A minibinder against galactoside O-acetyltransferase, substitution by substitution

The starting design is an 87-residue minibinder that lays one strand and one helix against the N-terminal stretch of its target, a bacterial galactoside O-acetyltransferase.

Target: MGGLYMHACKGEIKIGNNLKLNTNIIIGASSGEIIIGDDVLIGSNVVLRAADHIFSQRDKLIQLQGHRSGKIVIENDVWIGSNCVITKGVRIGKGAVIAAGAVVTKDVSAFSLVAGVPAKKISER

Starting design: SSLLKSNLNQAARLTRMIAAQHGFNIENEEDLDFEKQLPSLGELKLIKEMKKDNGIKLEIFMTKASKDKYDVKIKIGDHNFIIPIKD

The binder's fourth strand pairs with the target's strand from E12 to I15 through backbone hydrogen bonds. Its first helix rests against target L4, Y5, M6 and I15 and reaches the loop around N17. All structures and binding effects here are computed, and none has been measured. Each mutant is compared with the baseline, the best design up to that point.

What does I82F do? Binder I82 lies against target E12 and K14, and its backbone pairs with I13 and I15. Predicted affinity is lower. Phenylalanine keeps the same contacts, so they do not explain the loss, though isoleucine's strong preference for strands may matter.

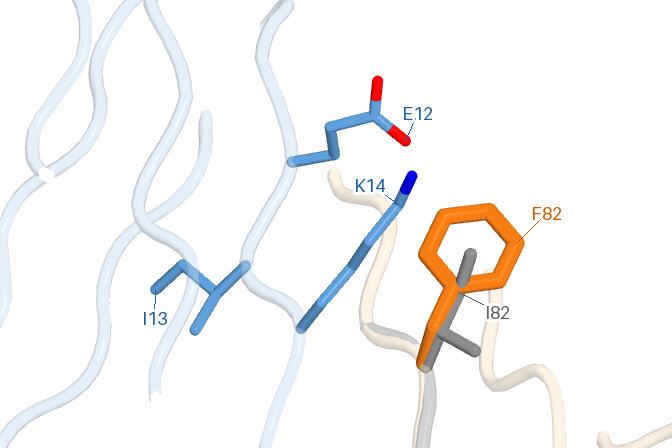
I82F beside target E12, I13 and K14, with the old side chain gray, the new one orange and the target's residues blue. These views use one predicted model apiece and draw its polar contacts as dashes; the text follows the consensus of the predictions, so the two can differ.

What about P84T? Binder P84 touches target K14 and makes a backbone hydrogen bond to N17. The substitution is predicted to be beneficial, and it joins the baseline. T84 trades those contacts for a backbone bond with target I15. Threonine has the backbone NH that proline lacks, which probably lets the strand pairing extend.

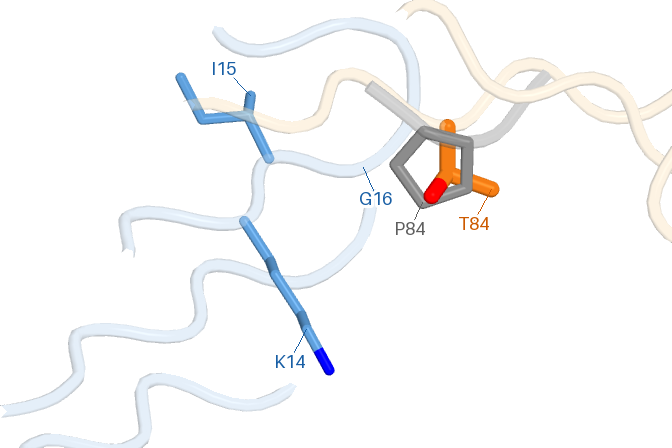
P84T with target K14, I15 and G16.

How do F81V and I82A fare together? Binder F81 nestles among target M6, A8 and I13, while I82 covers E12 and K14. This mutant is far less likely to bind, by the model. V81 no longer reaches A8, and A82 keeps only its backbone bonds. Lost side-chain packing is the likely cost, though it cannot be divided between the two.

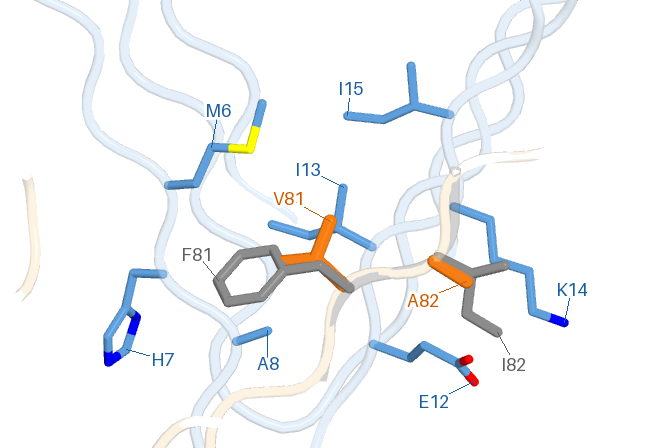
F81V and I82A with target M6, A8, E12, I13 and K14.

And N80T with F81W? Binder N80, next to F81 and its nonpolar patch, touches target E12 and bonds to the backbone of G11 and I13. The pair is predicted to be very harmful. T80 loses the G11 bond and W81 the A8 contact, while binder H22 and H79 lose bonds to target M6 and A8. Tryptophan may crowd its neighbors, but threonine could share the blame.

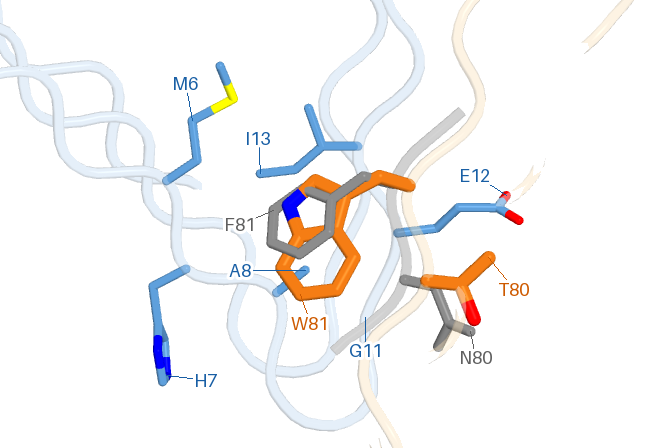
N80T and F81W with target M6, A8, G11, E12 and I13.

What happens with H22N? Binder H22, on the helix, hydrogen-bonds to the backbone of target M6. Predicted affinity drops. N22 finds no lasting partner, perhaps because it is too short, and binder L14 loses touch with target I15.

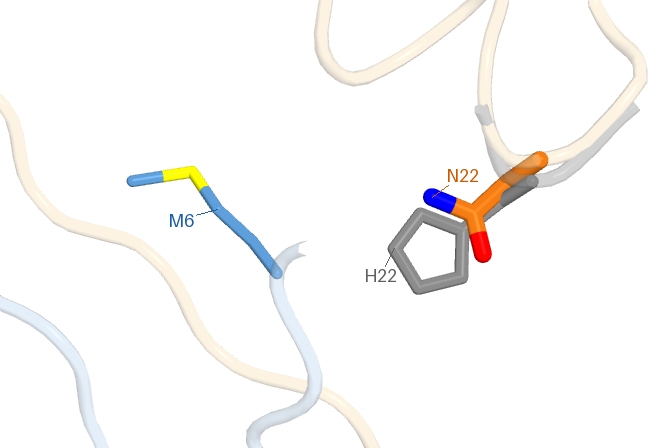
H22N with target M6.

How does I85R compare? Binder I85, on the pairing strand, only grazes target N17. The substitution is predicted to be deleterious. Arginine gains a bond to the backbone of target G16 and leans on N17, but binder N7, Q10 and K86 lose packing against the same loop. It seems to gain its contacts at their expense.

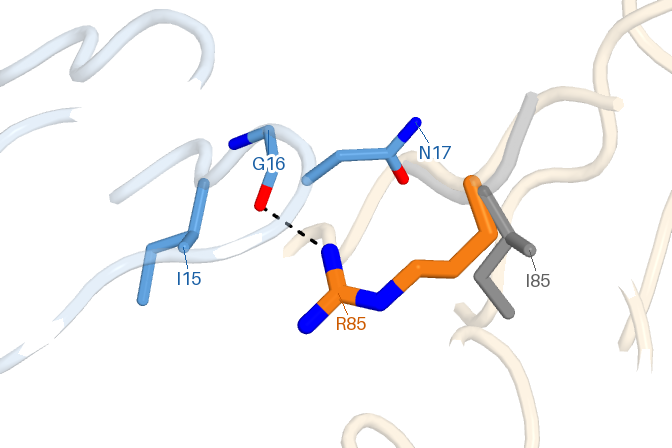
I85R with target I15, G16 and N17.

What does Q21S change? In the baseline, the binder's helix residue Q21 rests on target Y5. The effect is predicted to be neutral, and the baseline stays. Serine merely brushes target L4, Y5 and M6, which suggests that glutamine's packing contributes little.

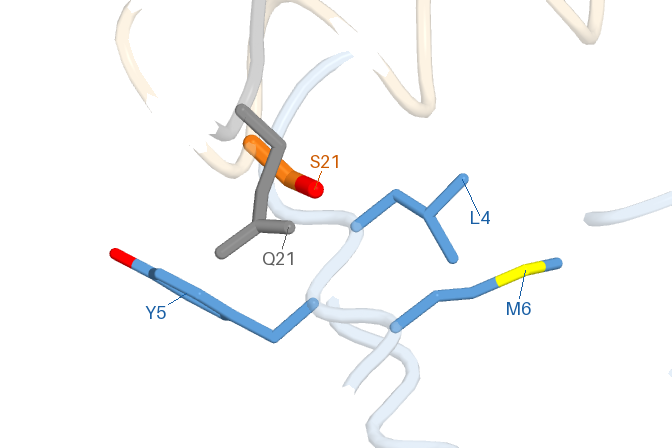
Q21S with target L4, Y5 and M6.

What if the glutamine against Y5 becomes an acid, in Q21E? This is predicted to be harmless but no improvement, so it is not kept. E21 holds the Y5 contact and adds a hydrogen bond to target H7. The position appears tolerant of different polar side chains.

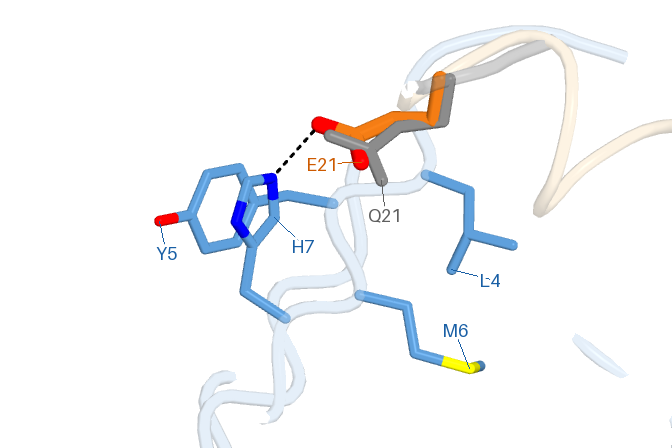
Q21E with target L4, Y5, M6 and H7.

What comes of K86F? Binder K86 touches target N17, bonds to it through the backbone and forms a salt bridge with D38. Predicted affinity is much lower. Phenylalanine keeps the N17 contacts but puts a greasy ring against the charged D38, plausibly a poor match. Binder L14 also slips off target I15.

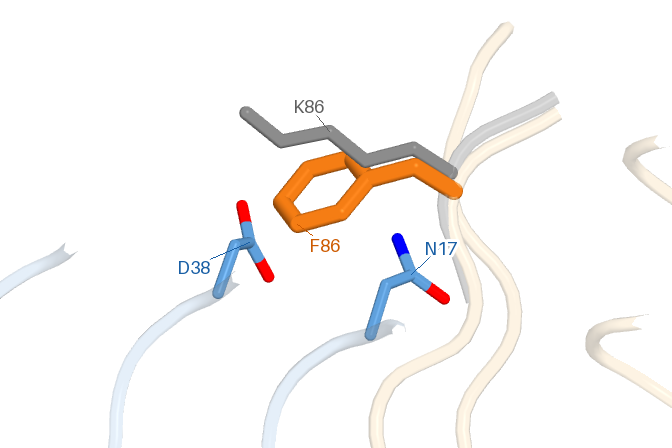
K86F with target N17 and D38.

How about N80R with F81R? The old residues sit mid-strand, N80 along target G11 to I13 and F81 against M6, A8 and I13. By the model, binding becomes far less likely. The binder shifts to another pose, with R80 on target M1 and R81 on T23. A charge probably suits F81's nonpolar site badly, although neither arginine is tested alone.

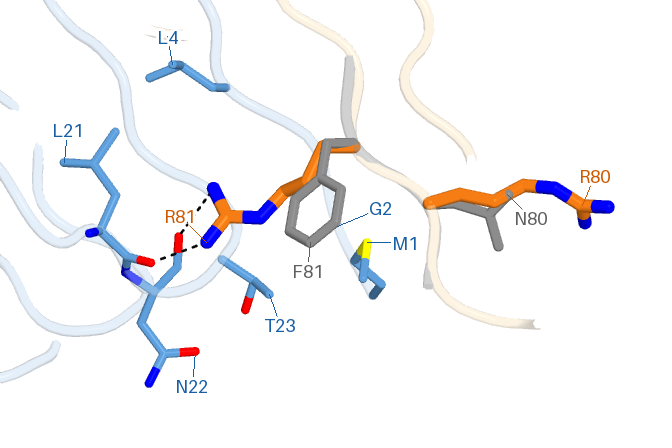
N80R and F81R near target M1, L4, L21 and T23, with the old binder laid onto the new pose.

What follows from L14D and K86A together? Binder L14 meets target I15 from the helix, and K86 engages N17 and D38. The combination is predicted to be strongly deleterious. D14 has no stable contact, and A86 hardly reaches N17. Aspartate is a poor partner for isoleucine, but either substitution could contribute.

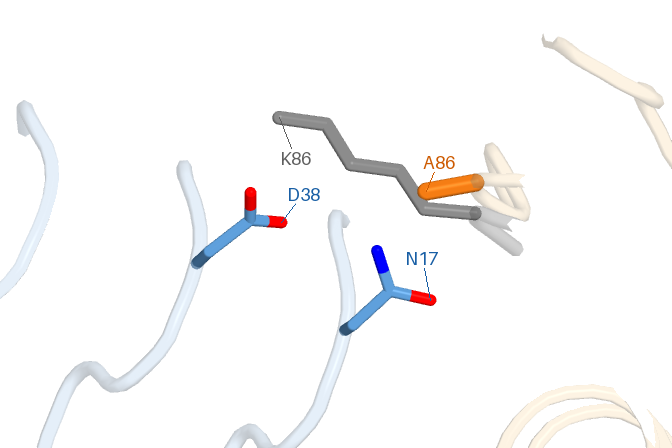
K86A with target N17 and D38.

What about L14V, at the same contact with target I15? The substitution is predicted to be harmful. Valine is still nonpolar but only skims I15, and a regained bond from binder N7 to target N17 does not compensate. Leucine's reach appears to matter.

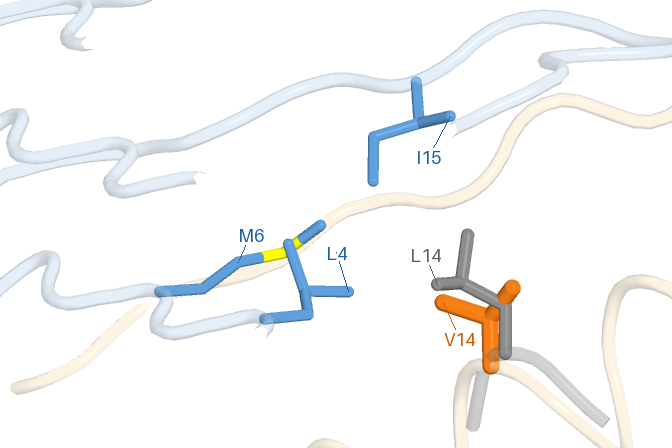
L14V with target L4, M6 and I15.

How do H79F and F81Q fare? Binder H79 lies along target H7, A8 and C9, bonding to the backbone of the latter two, and F81 covers the M6, A8 and I13 patch. Predicted affinity falls sharply, and the model cannot place the binder with confidence. There are no reliable contacts to read, but swapping polar and nonpolar character plausibly mismatches both sites.

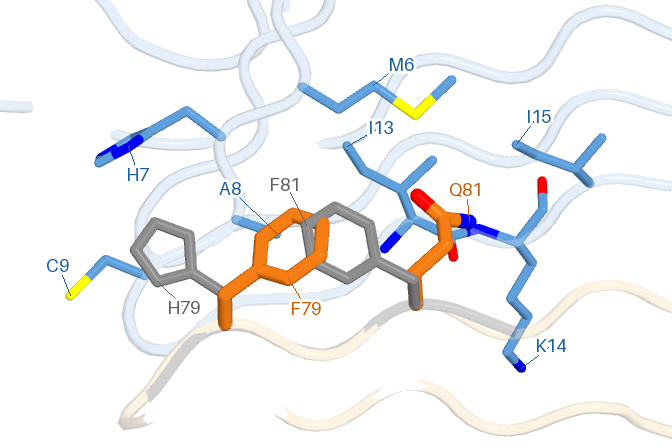
H79F and F81Q near target M6, H7, A8, C9 and I13, with the mutant laid onto the earlier design's pose.

What happens when Q21S is combined with H79S? Binder Q21 rests on target Y5, and H79 on H7 through C9. Predicted affinity is higher, and both serines enter the baseline. S79 keeps the bonds to A8 and C9, S21 now bonds to target L4, M6 and H7, and binder H22 and F81 gain contact with H7. Since Q21S alone is predicted to be neutral, the gain points to H79S or to the two cooperating, perhaps by making room around H7.

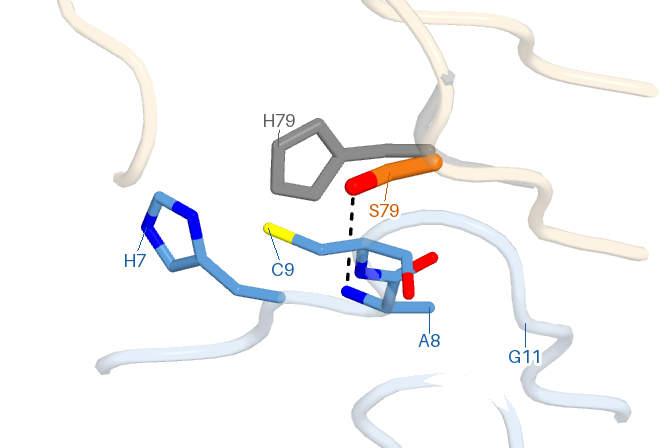
H79S with target H7, A8, C9 and G11.

What do F81M and I83V do? Binder F81 now touches target M6, H7 and I13, while I83 has only glancing contact with I15 and G16. The mutant is less likely to bind, by the model. V83 settles against I15, but M81 misses H7 and binder S21 loses its hydrogen bonds. Flexible methionine may brace the site less well than a ring, though its effect is not isolated.

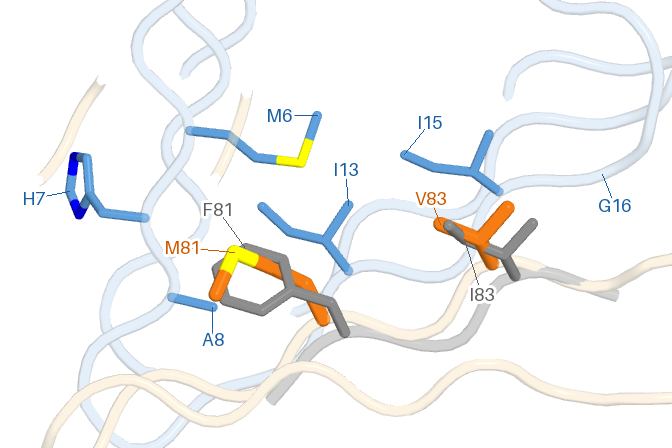
F81M and I83V with target M6, H7, I13, I15 and G16.

And K86P? Binder K86 still has its backbone bond to target N17 and its salt bridge with D38. The substitution is predicted to be helpful, and it is kept. P86 loses both bonds and simply rests against N17, while binder N7 and T84 gain hydrogen bonds to that residue. Proline may fix the strand's end in a favorable shape. The salt bridge thus looks dispensable, and its loss alone is unlikely to explain K86F.

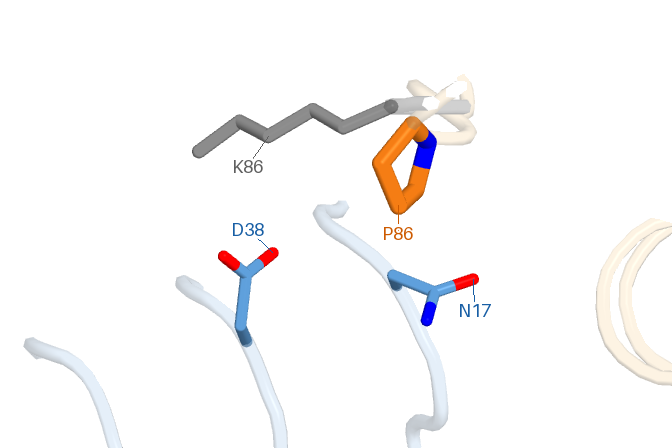
K86P with target N17 and D38.

The best design overall carries Q21S, H79S, P84T and K86P. Its predicted affinity is far higher than the starting design's, and its interface is modelled with confidence.

Final design: SSLLKSNLNQAARLTRMIAASHGFNIENEEDLDFEKQLPSLGELKLIKEMKKDNGIKLEIFMTKASKDKYDVKIKIGDSNFIITIPD

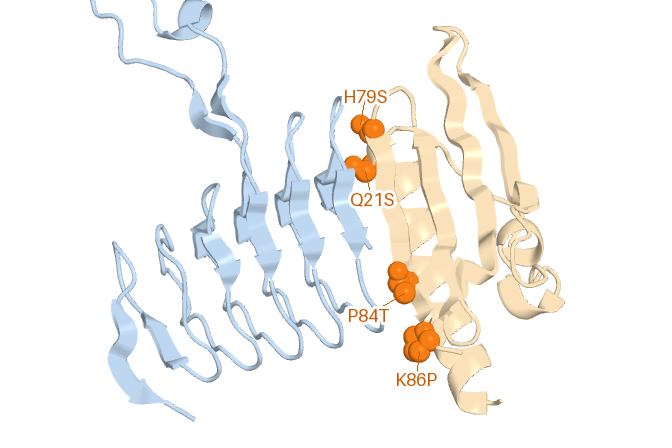
The final complex, with the target pale blue, the binder pale orange and the side chains that differ from the start as orange spheres.

For this target, the predictions favor continuous backbone pairing from binder positions 78 to 84 along target K10 to N17. That goes with isoleucine at 82, threonine rather than proline at 84, and a compact proline at 86 against N17. Binder F81 suits the nonpolar patch at target M6 and I13: every mutant replacing it is predicted to bind less well, although each has a second substitution. On the helix, the predictions favor leucine's reach at 14 toward target I15 and histidine at 22 for the backbone of M6. Position 21 accepts several polar residues, and serines at 21 and 79 together suit the target's backbone from L4 to C9.

The predictions argue against shorter side chains at binder positions 14 and 22, phenylalanine at 82 or 86, and arginine at 85. With less certainty, they also disfavor charged or polar residues facing the target's M6, I13 and I15.